# Antibody substitutions against a molybdopterin synthase subunit

The target is the molybdopterin synthase sulfur carrier subunit from Actinomycetota.

Target sequence: MSVKVRIFYPELRRLVDSPDEVRVSGATVGECLADLAERYPGAGKLLLDARGHLLPQVYVFVNMESMYKADLARAVTAKDELIIAVLASGG

Starting antibody Fv (heavy chain H: and light chain L:, each numbered sequentially; unprefixed residues are the target's): VH: EVQLLESGGGLVQPGGSLRLSCAASGFTFSSSAMSWVRQAPGKGLEWVSAISSSGGSTYYADSVKGRFTISRDNSKNTLYLQMNSLRAEDTAVYYCAKDAHIFNYWGQGTLVTVSS VL: DIQMTQSPSSLSASVGDRVTITCRASQSVSEFINWYQQKPGKAPKLLIYANDILASGVPSRFSGSGSGTDFTLTISSLQPEDFATYYCQQPRPDYSSTFGQGTKVEIK

Predicted complex (target, then binder):
């Protein structure tokens, strides 16, 4: 089972071959992020702190819904698409 | 299915107050940030305020800061906007919107008219 | 502050036309731009999120693209139900958002 990942996070995109074609395995958001981190060295440090929580600047969406940052246990299926983003701040 | 239903709009004089409510259903309210977006008659969309899923963080447009207070009651699945010191330029349809980054669902809006 | 300027502010088109609406940011922004459709008397509806992903139930004739400062919403073959006003939106980490001023698409 694979879940499509869209990446709007420039540092993460640079670690990934074919950044528009990324797929990961997992039954939860947390498992998908762990699989991404396993596949691409350095990705884990861009996404998670030492306690396994999302870094403050990192936003994850499941389809068109924002994920609450502490809810890494949220279930996903192969029909879902994960979006990983760092949002622009104003000047 | 996600539903958002605003209430509490009406006619009020400048300097007056109103409290808007938004009843939410069809999703886990406590897991979603919520927002208020307004639209003056014949004008475009203007972001007003947002609140985190827990209610621990609140954010306001400069035009309403100090006069409006966003809050939520997660046990009642209800979002609120307390509007004080109302001005004519606050006249608008006020929409309740789910989320704070992608406004994926919207209520039908409630009209607030501030007129002397 | 980042401003989002839409072009054109209005346009007239016929059923079947290809319509292109642009949204320009005053500074370079992430590609995380959302688009909304609003019909008269109705609430806005999410159309496209994250630059190019169609919201649930949105027909494939809608598409989004762009990067840097320039973003585009395209309707490949305009239908009668597409006559509406369209808004782009740029979200920020502090939960604030900036909307474009809107583009009204009218029947010719």
């Amino acid at each position: 089972m694979s879940v499509k990942v869209r990446i709007f996070y420039p540092e993460l995109r640079r670690l990934v071959d074919s950044p528009d074609e990324v797929r990961v395995s997992g039954a939860t958001v947390g498992e998908c992020l762990a699989d991404l981190a396993e596949r691409y060295p350095g990705a884990g440090k861009l996404l998670l702190d030492a306690r396994g929580h999302l870094l403050p600047q990192v936003y994850v969406f499941v389809n068109m819904e924002s994920m609450y940052k502490a809810d890494l246990a949220r279930a996903v299926t192969a029909k879902d698409e994960l979006i990983i983003a760092v949002l622009a701040s104003g000047g | 299915e996600v539903q958002l239903l605003e209430s509490g709009g009406g006619l009020v004089q400048p300097g007056g107050s109103l409290r808007l409510s938004c009843a939410a259903s069809g999703f886990t309210f406590s897991s979603s940030a919520m927002s208020w977006v307004r639209q003056a008659p014949g004008k475009g969309l203007e972001w007003v305020s947002a609140i985190s899923s827990s209610g621990g963080s609140t954010y306001y447009a400069d035009s309403v800061k100090g006069r409006f207070t966003i809050s939520r009651d997660n046990s009642k699945n209800t979002l609120y906007l307390q509007m004080n010191s109302l001005r004519a330029e606050d006249t608008a349809v006020y929409y309740c919107a789910k989320d704070a980054h992608i406004f994926n669902y919207w209520g039908q809006g409630t009209l607030v008219t501030v007129s002397s | 502050d980042i401003q989002m300027t839409q072009s054109p502010s209005s346009l007239s088109a016929s059923v079947g036309d290809r319509v292109t609406i642009t949204c320009r940011a005053s500074q370079s922004v992430s590609e995380f731009i959302n688009w909304y459709q609003q019909k008269p008397g109705k609430a806005p509806k999410l159309l496209i999120y994250a630059n190019d992903i169609l919201a649930s139930g949105v027909p494939s004739r809608f598409s989004g693209s762009g990067s840097g400062t320039d973003f585009t919403l395209t309707i490949s073959s305009l239908q009668p139900e597409d006559f509406a006003t369209y808004y782009c939106q740029q979200p920020r980490p502090d939960y604030s958002s900036t909307f474009g001023q809107g583009t009204k698409v009218e029947i010719k």

All structures and binding outcomes here are computed predictions, not measurements.

## L:Tyr49Trp

Problem: Framework residue L:Tyr49 packs against Asn63, Met64 and Ile83 and hydrogen-bonds to the Met64 backbone. Can tryptophan take over?

Solution: Predicted binding is sharply reduced, and no reliable pose emerges. The larger ring probably fits poorly among these neighbors.

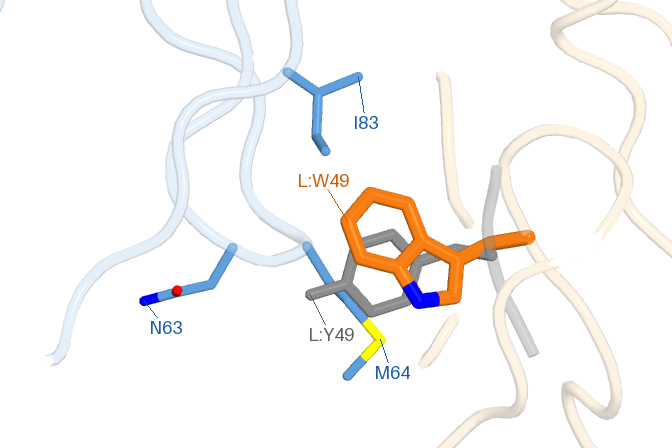
L:Tyr49Trp beside Asn63, Met64 and Ile83, with the old side chain gray, the new one orange and the target blue. Here and below, any dashes link polar atoms that lie close in one sampled model; a bond that most other predictions lack is treated as absent in the text.

## L:Pro91Asp + L:Arg92Leu

Problem: Both CDR-L3 residues graze Leu87 and Ala88, and L:Arg92 also reaches Gly90. What do aspartate and leucine do here?

Solution: The mutant badly underperforms in silico, with no dependable pose. Lost proline rigidity or the more negative charge could be responsible.

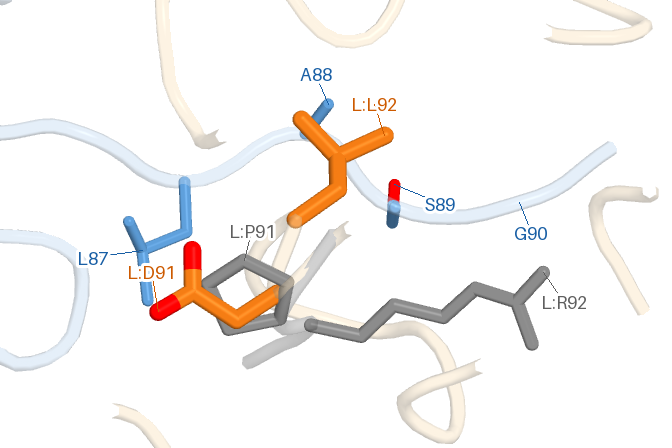
L:Pro91Asp + L:Arg92Leu near Leu87, Ala88, Ser89 and Gly90.

## H:Ser53Tyr + L:Phe32Asp

Problem: H:Ser53 rests against Tyr68, while L:Phe32 contacts Phe61, Ile83, Ala85 and Leu87. How does gaining one ring and losing another play out?

Solution: The pair is predicted to be very damaging and leaves the pose uncertain. Placing a carboxylate on a hydrophobic patch is a likely cost, though the tyrosine may contribute.

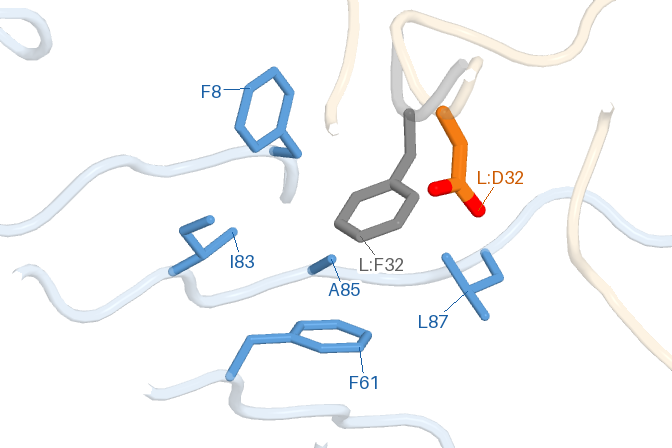
L:Phe32Asp among Phe8, Phe61, Ile83, Ala85 and Leu87.

## L:Ser30Lys

Problem: In CDR-L1, L:Ser30 brushes Val86, Leu87 and Ala88. Is there room for lysine?

Solution: Predicted binding is greatly reduced, without a convincing pose. A long, charged side chain may be hard to accommodate beside this nonpolar stretch.

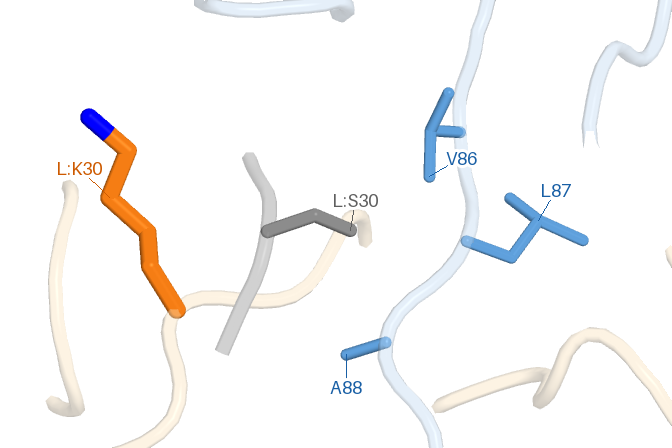
L:Ser30Lys beside Val86, Leu87 and Ala88.

## H:Tyr105Lys + L:Arg92Asn

Problem: H:Tyr105 packs against Met64, and L:Arg92 skims Leu87, Ala88 and Gly90. Does replacing both matter?

Solution: Predicted binding is essentially unchanged. H:Lys105 makes no lasting contact and L:Asn92 stays peripheral, while L:Ile2 reaches Ala88 and L:Ser30 hydrogen-bonds to the Val86 backbone. These gains may offset the lost packing. The parent sequence stays.

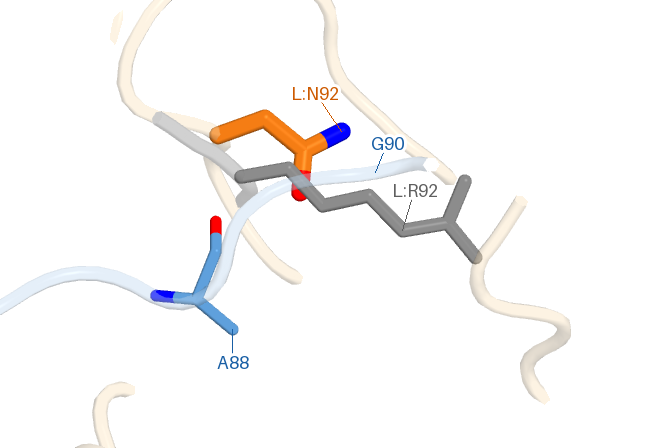
L:Arg92Asn near Ala88 and Gly90.

## H:Lys98Asn + L:Tyr49Arg

Problem: H:Lys98 just reaches Glu65, and L:Tyr49 lies against Asn63, Met64 and Ile83. Can asparagine and arginine serve instead?

Solution: This mutant underperforms heavily in silico and finds no clear pose. Arginine may pack poorly in the ring's place, and any attraction between H:Lys98 and Glu65 is also lost.

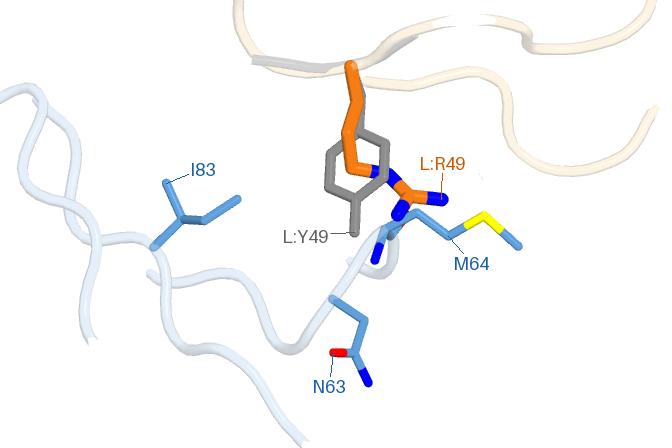
L:Tyr49Arg beside Asn63, Met64 and Ile83.

## H:Lys98His + L:Tyr49His

Problem: What if the same two residues, near Glu65 and Met64 respectively, both become histidine?

Solution: Predicted binding is again much reduced, with the pose unresolved. Histidine's smaller, more polar ring probably cannot match tyrosine's fit, although the heavy-chain substitution may share the blame.

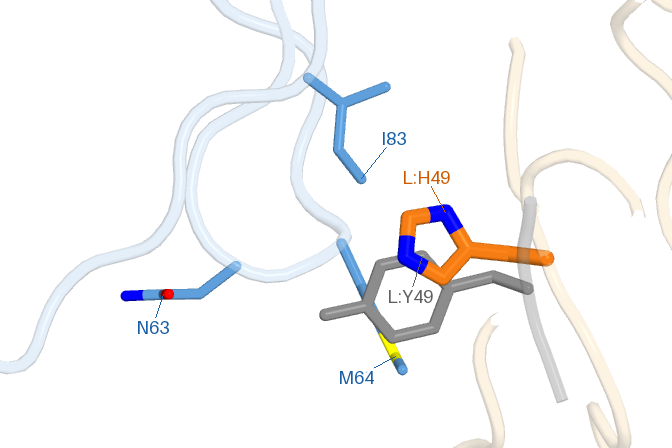
L:Tyr49His beside Asn63, Met64 and Ile83.

## H:Ile102Val + L:Phe32Tyr

Problem: H:Ile102 contacts Phe61 and Met64, and L:Phe32 covers the adjoining hydrophobic patch. What follows from removing one carbon and adding one hydroxyl?

Solution: The combination is predicted to be severely damaging, and no trustworthy pose remains. Valine may leave a gap, or the hydroxyl may be buried without a partner. Even conservative substitutions can upset close packing.

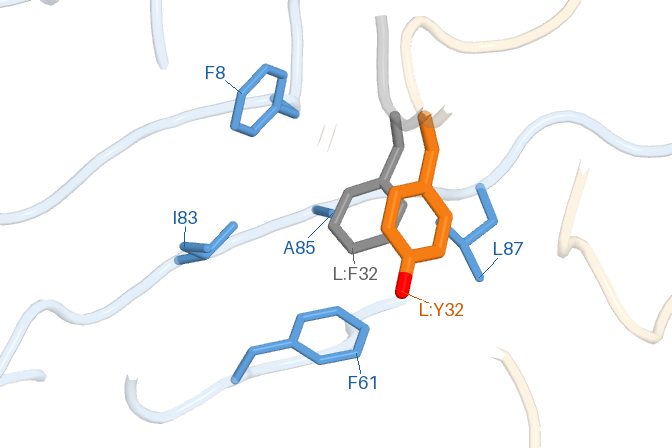
L:Phe32Tyr among Phe8, Phe61, Ile83, Ala85 and Leu87.

## H:Ala33Glu + L:Arg92Lys

Problem: H:Ala33 has no consistent target contact, and L:Arg92 grazes Leu87, Ala88 and Gly90. How do glutamate and lysine fare?

Solution: The mutant outperforms in silico and becomes the parent sequence. H:Glu33 makes no steady contact either, and L:Lys92 grazes the same residues, so the contacts do not explain the gain.

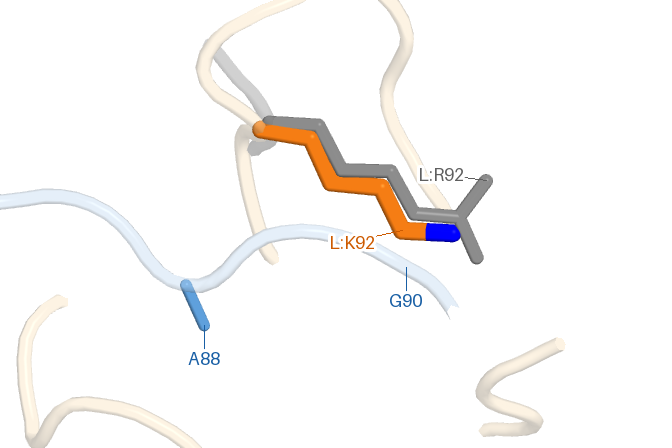
L:Arg92Lys near Ala88 and Gly90.

## L:Ala50Gly

Problem: L:Ala50 in CDR-L2 sits against Phe8. Does its methyl group count?

Solution: Glycine is predicted to be tolerated. It only brushes Phe8, suggesting that this packing contributes little. With no clear gain, the parent sequence keeps alanine.

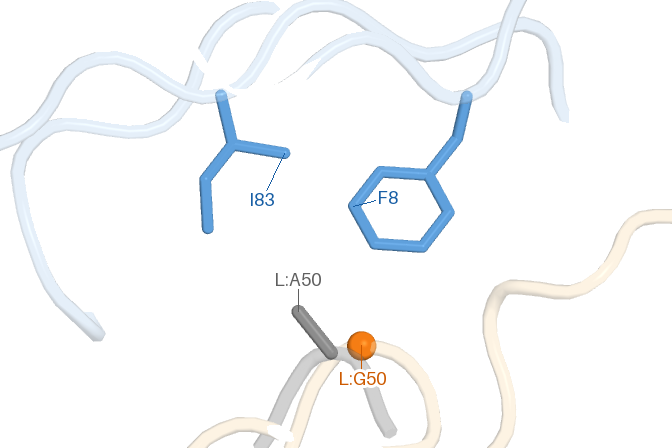
L:Ala50Gly near Phe8 and Ile83.

## L:Pro93Ser

Problem: L:Pro93 packs against Tyr59, Leu87, Ala88 and Ser89, and its backbone hydrogen-bonds to Tyr59. What happens with serine?

Solution: Predicted binding is improved, and serine joins the parent sequence. It keeps the Tyr59 bond and Leu87 packing, and adds two hydrogen bonds to the Ala88 backbone. L:Lys92 replaces L:Ile2 against Gly90. Unlike proline, serine offers a backbone NH and a hydroxyl, which probably suit the exposed backbone of the target's tail.

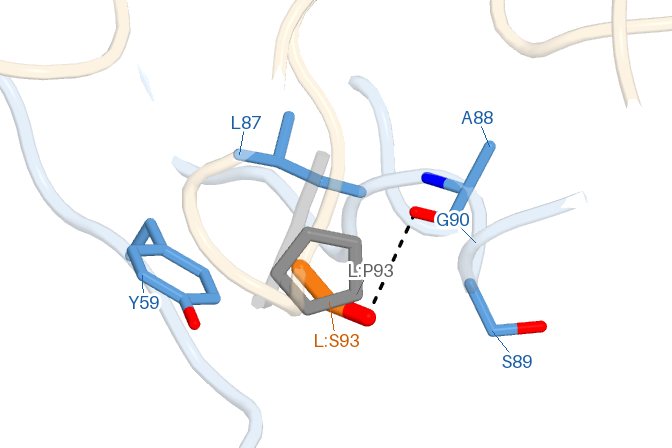
L:Pro93Ser with Tyr59, Leu87, Ala88, Ser89 and Gly90.

## H:Asn104Asp + L:Asp52Tyr

Problem: H:Asn104 packs against Met64 and hydrogen-bonds to its backbone, while L:Asp52 forms a salt bridge with Arg6. Can aspartate and tyrosine fill these roles?

Solution: Predicted binding is strongly reduced, and the pose shifts. H:Asp104 now bonds to Tyr68, and L:Tyr52 lies against Phe8. Despite other new contacts, H:Asp99 loses its Ser66 bonds and H:His101 leaves Phe61. Giving up two polar anchors plausibly lets the antibody slide.

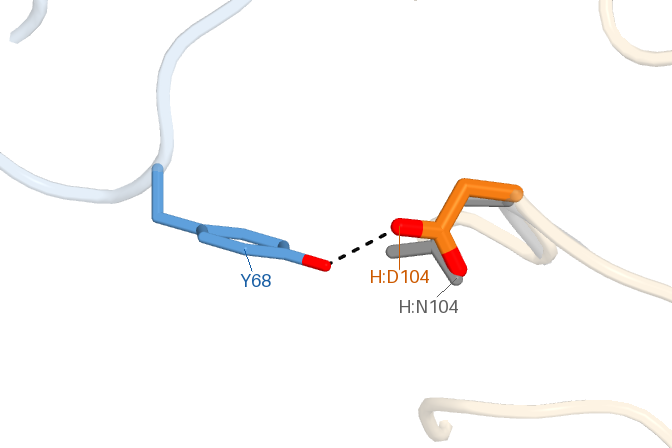
H:Asn104Asp with Tyr68.

## H:Ser53Thr + L:Tyr49Glu

Problem: H:Ser53 touches Tyr68, and L:Tyr49 contacts Asn63, Met64 and Ile83. Do threonine and glutamate suit these sites?

Solution: The mutant underperforms by a wide margin in silico, with no settled pose. Glutamate is probably a poor partner for methionine and isoleucine, though threonine's effect cannot be separated.

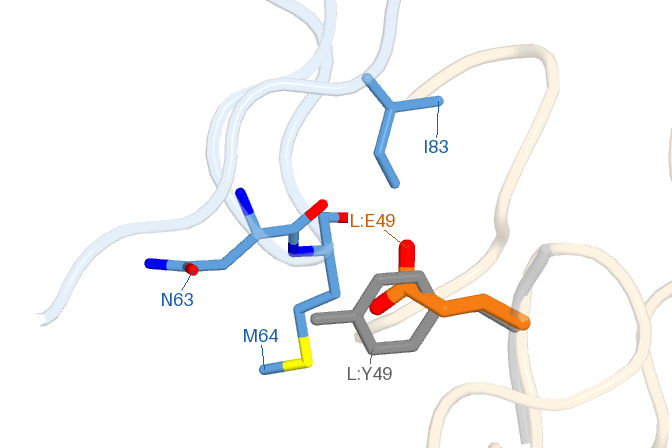
L:Tyr49Glu beside Asn63, Met64 and Ile83.

## L:Ser93Pro + L:Tyr95Asn

Problem: L:Ser93 hydrogen-bonds to Tyr59 and Ala88, and L:Tyr95 packs against Tyr59. What does restoring proline alongside an asparagine do?

Solution: Predicted binding is reduced. Proline packs along the tail but makes none of serine's hydrogen bonds, L:Asn95 has no stable contact, and L:Lys92 leaves Gly90. This fits the earlier preference for serine, although losing the tyrosine may also matter.

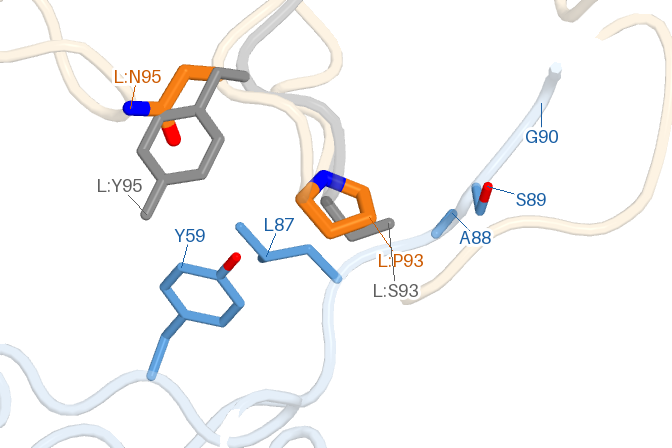
L:Ser93Pro + L:Tyr95Asn with Tyr59, Leu87, Ala88, Ser89 and Gly90.

## L:Ser56Thr + L:Asp94Glu

Problem: L:Ser56 has no regular target contact, and L:Asp94 grazes Gly90. Does an extra carbon on each make a difference?

Solution: Predicted binding is about the same, so neither is kept. L:Thr56 brushes Met64, while L:Glu94 and L:Lys92 lose their Gly90 contacts. H:His101 gains a bond to Ser66, and L:Ser93 packs against Tyr59. Both substituted positions appear peripheral.

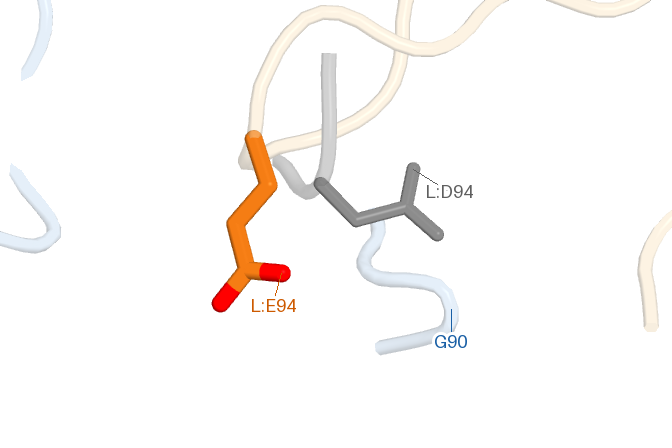
L:Asp94Glu near Gly90.

## L:Val29Asp + L:Ile53Arg

Problem: In the current parent sequence, L:Val29 makes no steady contact and L:Ile53 packs against Ile83. What do two new charges bring?

Solution: The pair is predicted to be advantageous and is kept. L:Asp29 has no steady partner, while L:Arg53 packs against Arg6 and Glu81 and forms a salt bridge with the latter. The L:Ala50 backbone bonds to Arg6, though L:Phe32 leaves Ile83 and L:Tyr49 loses its Met64 hydrogen bond. The salt bridge may outweigh repulsion from nearby Lys4 and Arg6, but neither substitution is tested alone.

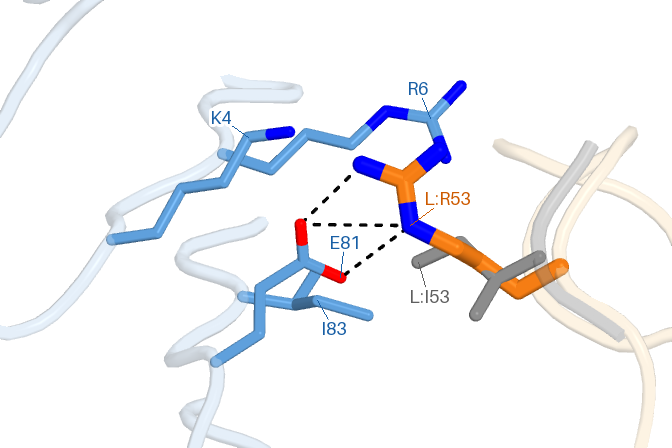
L:Ile53Arg with Lys4, Arg6, Glu81 and Ile83.

## The final design

The best design carries H:Ala33Glu + L:Val29Asp + L:Ile53Arg + L:Arg92Lys + L:Pro93Ser. It far outperforms the starting antibody in silico, and its interface is predicted with confidence.

Final sequence: VH: EVQLLESGGGLVQPGGSLRLSCAASGFTFSSSEMSWVRQAPGKGLEWVSAISSSGGSTYYADSVKGRFTISRDNSKNTLYLQMNSLRAEDTAVYYCAKDAHIFNYWGQGTLVTVSS VL: DIQMTQSPSSLSASVGDRVTITCRASQSDSEFINWYQQKPGKAPKLLIYANDRLASGVPSRFSGSGSGTDFTLTISSLQPEDFATYYCQQPKSDYSSTFGQGTKVEIK

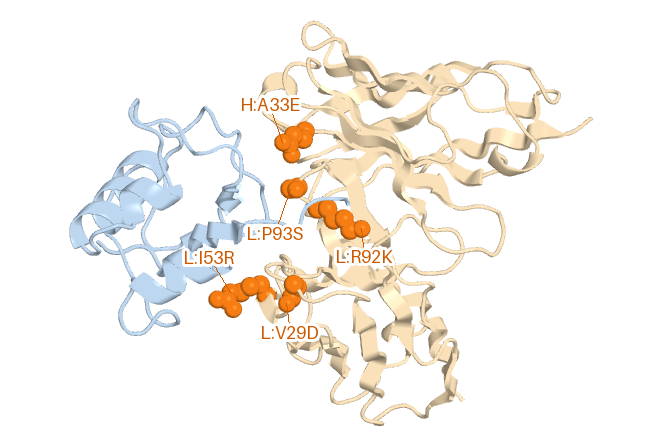
The final complex, with the target pale blue, the antibody pale orange and side chains that differ from the start as orange spheres.

## What this target wants

The predictions favor closely fitted aromatic and nonpolar side chains at the center: L:Phe32 against Phe8, Phe61 and Ala85, L:Tyr49 against Met64 and Ile83, H:Ile102 against Phe61 and Met64, and H:His101 against Tyr59, Phe61 and Leu87.

Around that core, they favor short polar residues that bond to the target's backbone: L:Ser93 at Ala88, L:Ser30 at Val86, H:Asn104 at Met64 and H:Asp99 at Ser66. Complementary charges line one edge, where L:Asp52 pairs with Arg6 and L:Arg53 with Glu81.

They argue against replacing L:Tyr49, putting lysine at L:30 or returning proline to L:93. Substitutions at L:Phe32, H:Ile102, H:Asn104 and L:Asp52 also look risky, although that evidence comes only from double mutants.